# A minibinder on the edge of a ferredoxin sheet

The starting design is a 71-residue minibinder aimed at a bacterial ferredoxin. All structures and outcomes here are computed predictions, and none has been tested by experiment.

Target: MKVWIDQDLCTGDGLCEEIAPDVFTLLDDGLAYVRDKGKTLSDPGGVEGLAVVPAGQEDGTIESAEECPGECIFIEVD

Starting design: GHPYNIIMSPSAEAVRSALAEFKKWKKAGGSDEALRRRVIEILRERYEIVLRNGDENAARLIRRMLAEVLQ

Structure prediction before any mutation:
């Protein structure tokens, strides 16, 4: 399972970080980014900031995408 | 919830590239007809790929982009 965020759609509500803090984080620009192996993928974010979802975090990642007010979280499943 | 943001791995590159080209068109402000025609062509090509994969979510995403460009 892989995940990325479209920052153009992000509302900055912080719900994804609250639900899955190991996968998502908000930065000082007020937008959400994904983490990959503890590294925040913000240069750039978007489709190039693609992360592998850690084992055991899949349900939280899906919940974050479903609850996202901006619909900005994209999930790629095998 | 909006499950259409969950796409199949075989459709992933098609969706990512479609979105990237669509965003170039939006940033240009919509007055560049050559860019608009190119983006429409790219979106239609990517749409065929995701339809062939049977990925309803990816197809819906690309249809939304096409609808906005075609207005």
């Amino acid at each position: 399972m892989k995940v990325w965020i479209d920052q153009d759609l992000c509302t900055g509500d912080g719900l994804c970080e609250e639900i899955a803090p190991d996968v998502f984080t908000l930065l000082d620009d007020g937008l959400a980014y994904v983490r990959d192996k503890g590294k925040t993928l913000s240069d750039p974010g978007g489709v190039e900031g693609l992360a592998v979802v850690p084992a055991g975090q899949e349900d939280g990642t899906i919940e974050s995408a479903e609850e996202c007010p901006g619909e900005c979280i994209f999930i790629e499943v095998d | 919830g909006h499950p259409y943001n969950i796409i199949m791995s075989p459709s992933a590159e098609a969706v990512r590239s479609a979105l990237a080209e669509f965003k170039k068109w939006k940033k240009a402000g919509g007055s560049d007809e050559a860019l608009r025609r190119r983006v429409i062509e790219i979106l239609r090509e990517r749409y065929e790929i995701v339809l062939r994969n049977g990925d309803e979510n990816a197809a819906r995403l690309i249809r939304r982009m096409l609808a906005e460009v075609l207005q």

The binder lays a short strand alongside the target's sheet, with N5, I7 and S9 making backbone hydrogen bonds to target I75 and V77. From its first helix, L19 rests on target W4, R16 forms a salt bridge with target E76, and K23 pairs with target D6 and D8. Its third helix sets L61 against target F74.

Each step makes one or more swaps in the working design, the best binder so far.

## The ends of the binder's strand

Set against the starting design, N5R+S9G is predicted to bind less well. Arginine keeps the hydrogen bond to the backbone of target E71 and adds a salt bridge to its side chain, while glycine gives up serine's hydrogen bond and packing with target D78. That loss may outweigh the new charge pair, though the swaps are not tested separately.

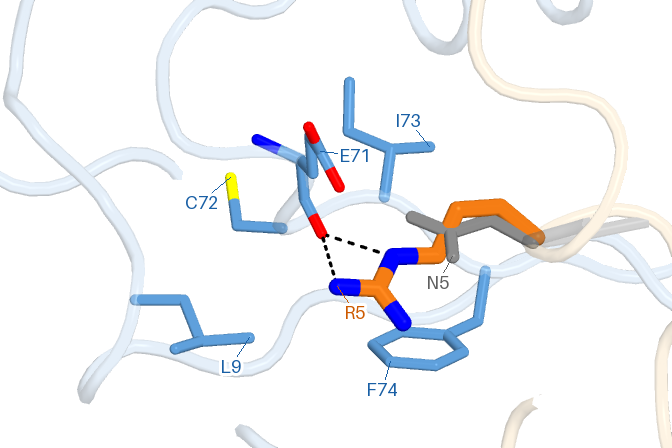
N5R, with the old side chain in gray, the new one in orange, and target residues including E71 and F74 in blue. Each close-up shows one of several predicted models, with close polar atoms joined by dashes; only those that persist from model to model count as bonds in the text.

N5L also comes out as lowering predicted affinity. Leucine lies against target I73 and F74, but its hydrocarbon side chain cannot replace asparagine's hydrogen bond to the target E71 backbone.

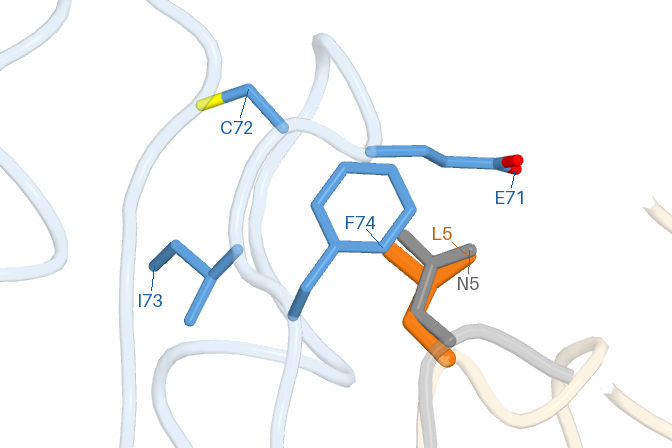
N5L beside target E71, I73 and F74.

## The first helix and the loops before it

With L19Y, modelled affinity rises sharply. Where leucine reached only target W4, tyrosine also meets V47, F74 and D6, and forms a hydrogen bond with D6. A ring tipped with a hydroxyl plausibly suits this hydrophobic patch with its acidic rim. L19Y enters the working design.

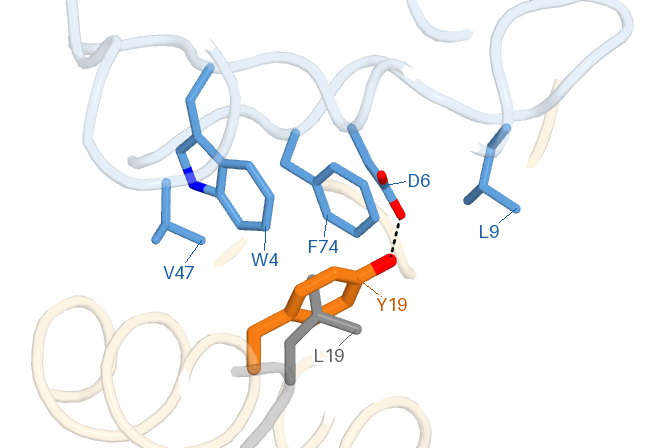
L19Y among target W4, D6, V47 and F74.

Next to the new working design, N5Y+R16A is predicted to bind far more weakly. Tyrosine at position 5 loses asparagine's side-chain hydrogen bonds and its contact with target F74. Arginine had stretched across target W4, V47 and L50 and paired with E76, whereas alanine only grazes V47. Either swap could be costly.

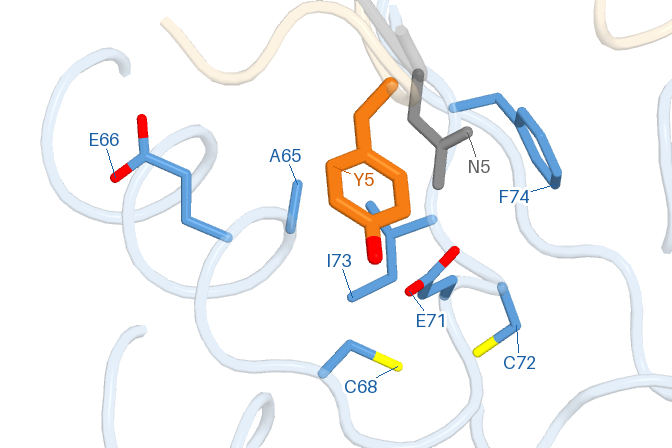
N5Y near target E71, I73 and F74.

R16E is classed as weakening predicted binding. Glutamate still touches target V47, but it loses W4 and L50 and puts a negative charge beside target E76, where the salt bridge used to be.

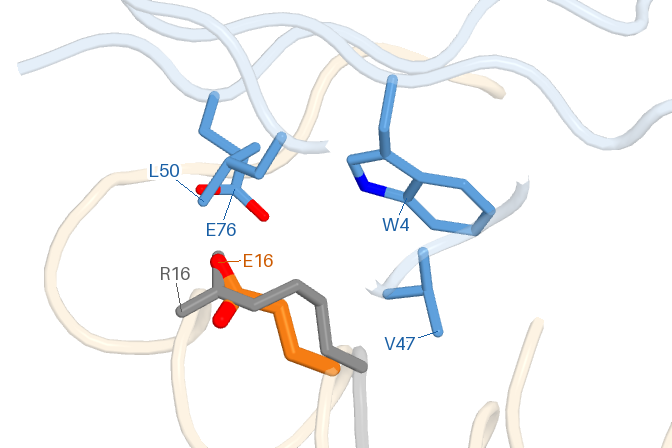
R16E with target W4, V47, L50 and E76.

Under R16H, computed affinity falls steeply. Histidine keeps target V47 and L50 and hydrogen-bonds to E76, but both the salt bridge and the W4 contact go. This shorter, mostly neutral side chain seems a poor substitute, though the contacts do not explain why it fares worse than glutamate.

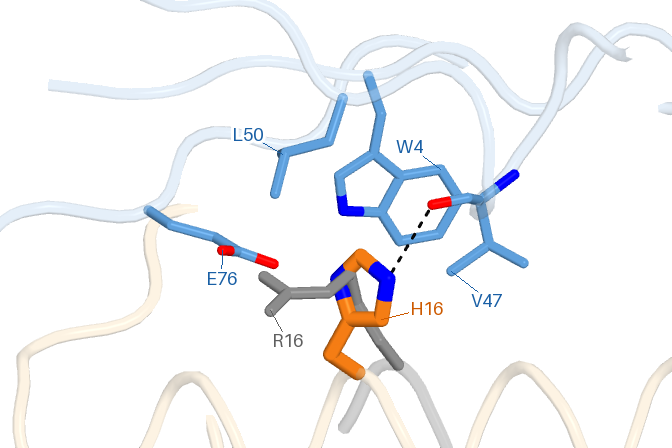
R16H with target W4, V47, L50 and E76.

H2P+A12G, compared with the working design, is predicted to bind better. Both positions actually lose contact: proline drops histidine's hydrogen bond to target E71, and glycine only brushes target E76, where alanine had rested. Meanwhile, binder I7 and R16 settle against E76, and binder I6 shifts from target V77 to I75. Removing alanine's methyl group may make room for its neighbours, but neither swap can take the credit alone. Both are carried forward alongside L19Y.

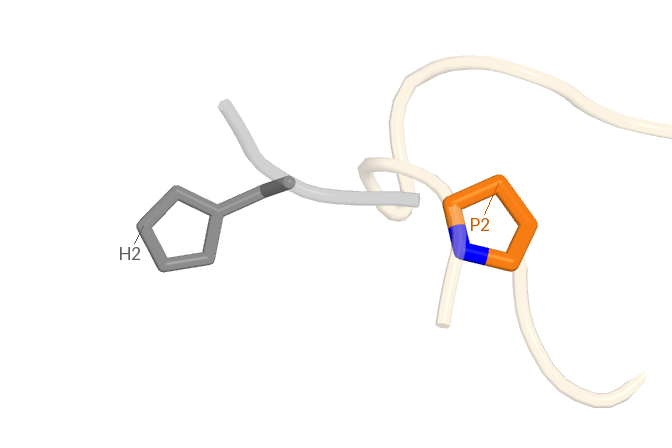
H2P, with the old binder overlaid on the new pose and no target residue near enough to draw.

R16Q+K23L registers as a large loss of predicted affinity. Glutamine trades the salt bridge with target E76 for a hydrogen bond and lets go of target W4 and L50. Leucine cannot maintain lysine's salt bridges to target D6 and D8. The binder thus sheds positive charge at separate acidic spots.

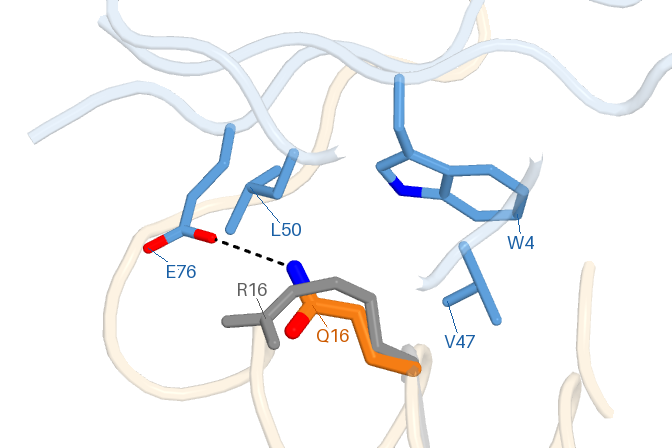
R16Q with target W4, V47, L50 and E76.

## Along the sheet and across the helix face

With N5D+L61Q, expected affinity drops a long way. Both new side chains still touch target F74, but aspartate lacks the amide that donated a hydrogen bond to the target E71 backbone, and glutamine is a more polar partner for an aromatic ring. Binder Y19 also loses contact with F74, so poorer coverage of that ring may contribute.

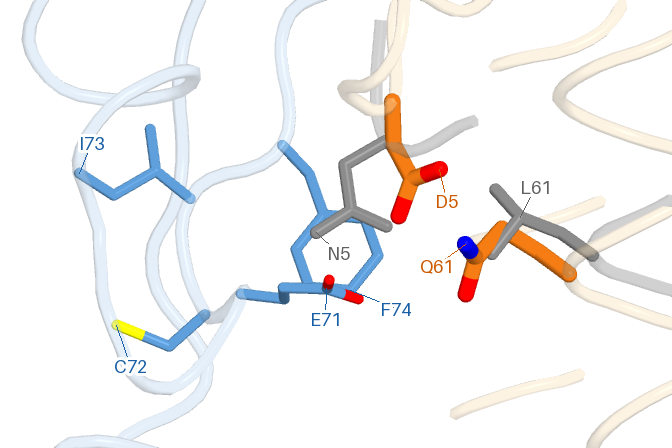
N5D+L61Q near target E71 and F74.

I6L is indistinguishable from the working design in predicted binding. The side chain moves from target I75 to V77, suggesting that either hydrophobic residue can serve along this strand. The working design keeps isoleucine.

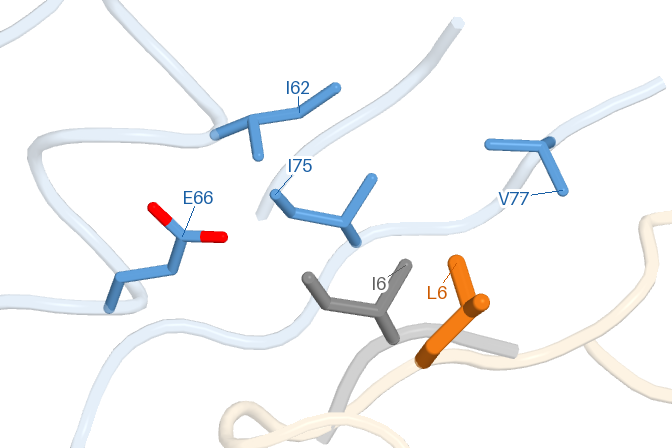
I6L with target I62, E66, I75 and V77.

I6T+R16K is rated as greatly reducing modelled affinity. The smaller, more polar threonine only skims target I75 and V77. Lysine preserves the salt bridge to target E76 and the contact with L50, but misses W4 and V47. Charge alone may be insufficient at position 16, although the threonine clouds that reading.

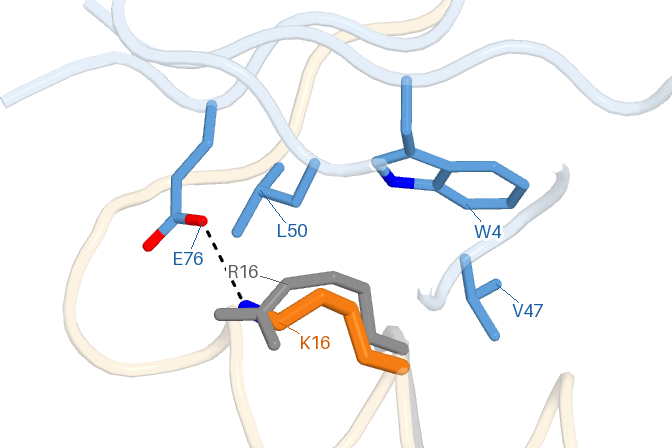
R16K with target W4, V47, L50 and E76.

For R16Q on its own, predicted affinity is much reduced. Glutamine again touches target V47 and hydrogen-bonds to E76, without the salt bridge or the reach to W4 and L50. This swap is enough to cause a large loss, so the earlier pairing says little about K23L.

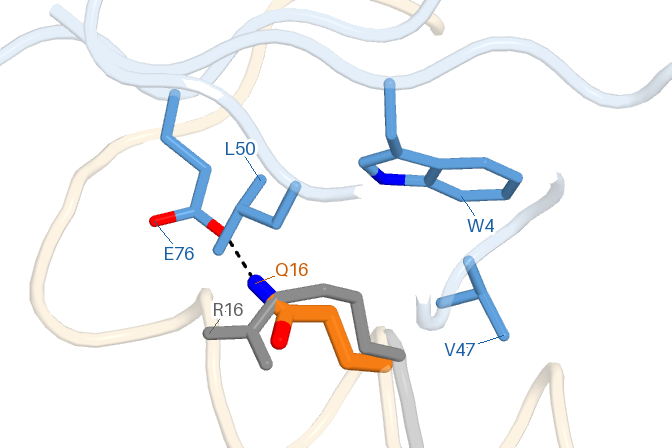
The single swap R16Q with target W4, V47, L50 and E76.

## The rim and the contacts beside target F74

Weighed against the working design, P10E+S11D is predicted to bind about equally well. Neither position holds a lasting contact with the target before or after, which probably explains why extra negative charge is tolerated near this acidic protein. The pair is not kept.

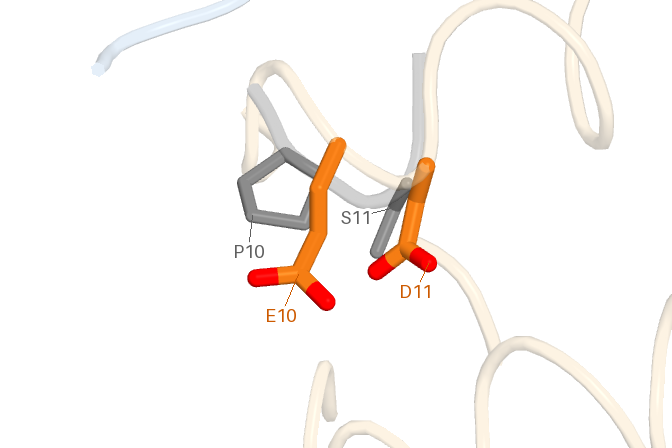
P10E+S11D, with no target residue near enough to draw.

Y4F+M8I comes out as strongly lowering computed affinity. Phenylalanine sits more firmly against target E71 than tyrosine did, and isoleucine, like methionine, hardly meets target V77. Binder I6 loses its contact with target I75, but these modest changes do not account for so large a drop.

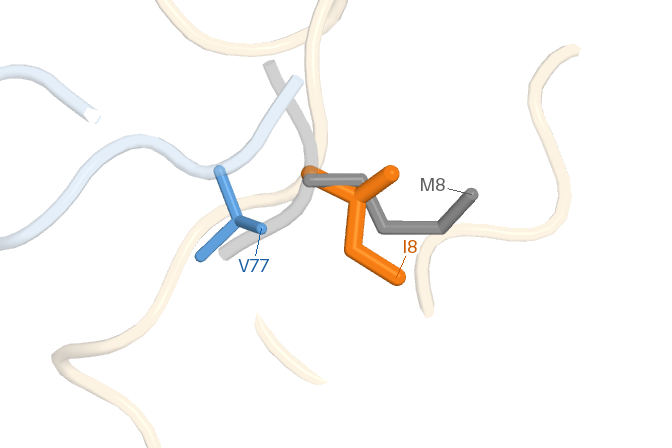
M8I beside target V77.

With Y19T, predicted affinity roughly matches the working design. Threonine retains target W4 and V47 while giving up F74 and the hydrogen bond to D6. The ring and that bond therefore look dispensable in this setting. Both tyrosine and threonine reach V47, which the original leucine did not, though that is only a possible explanation. Tyrosine stays.

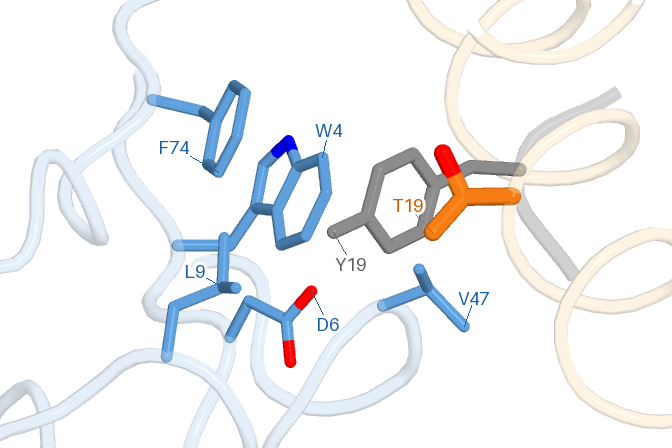
Y19T among target W4, D6, V47 and F74.

N5L, now tried in the updated working design, shows no clear difference in predicted binding. Leucine again forfeits the hydrogen bond to the target E71 backbone, this time resting on E71 and F74. Since the same swap hurt earlier, the value of that bond seems to depend on the rest of the binder. Asparagine remains.

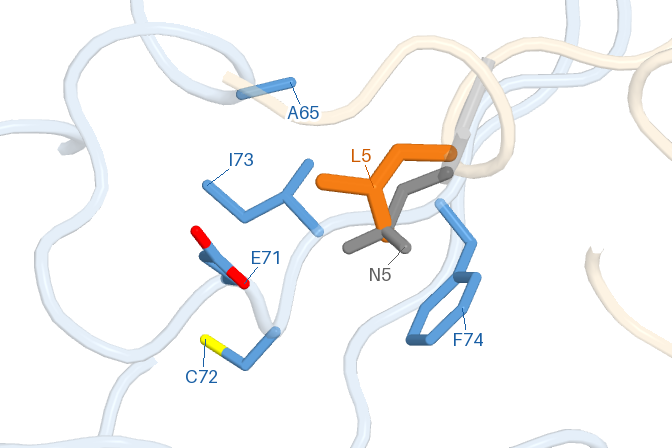
N5L near target A65, E71, I73 and F74.

## What this ferredoxin wants

The best design overall carries H2P+A12G+L19Y. It has a confidently modelled interface and is predicted to bind far better than the starting design.

Final design: GPPYNIIMSPSGEAVRSAYAEFKKWKKAGGSDEALRRRVIEILRERYEIVLRNGDENAARLIRRMLAEVLQ

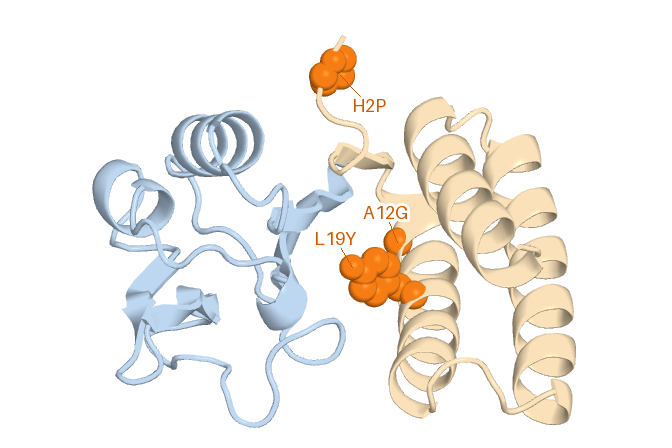
The whole final complex, with the target in pale blue, the binder in pale orange and the side chains that differ from the start as orange spheres.

The predictions favor a binder strand that pairs with target I75 and V77, with a hydrophobic isoleucine or leucine at binder position 6. Their clearest preference is arginine at binder position 16, which lies across target W4, V47 and L50 while forming a salt bridge with E76. At binder position 19, they favor tyrosine over leucine beside target W4 and V47, with threonine doing about as well as tyrosine. Proline at 2 and glycine at 12 are favored as a pair.

Asparagine is the safest choice at binder position 5. Binder S9 at target D78, K23 at target D6 and D8, and L61 at target F74 are reasonable to retain, though none is tested alone. Binder positions 10 and 11 tolerate acidic residues. The predictions argue against shorter, neutral or acidic replacements for binder R16, and against changing binder Y4 and M8 together merely because they look peripheral.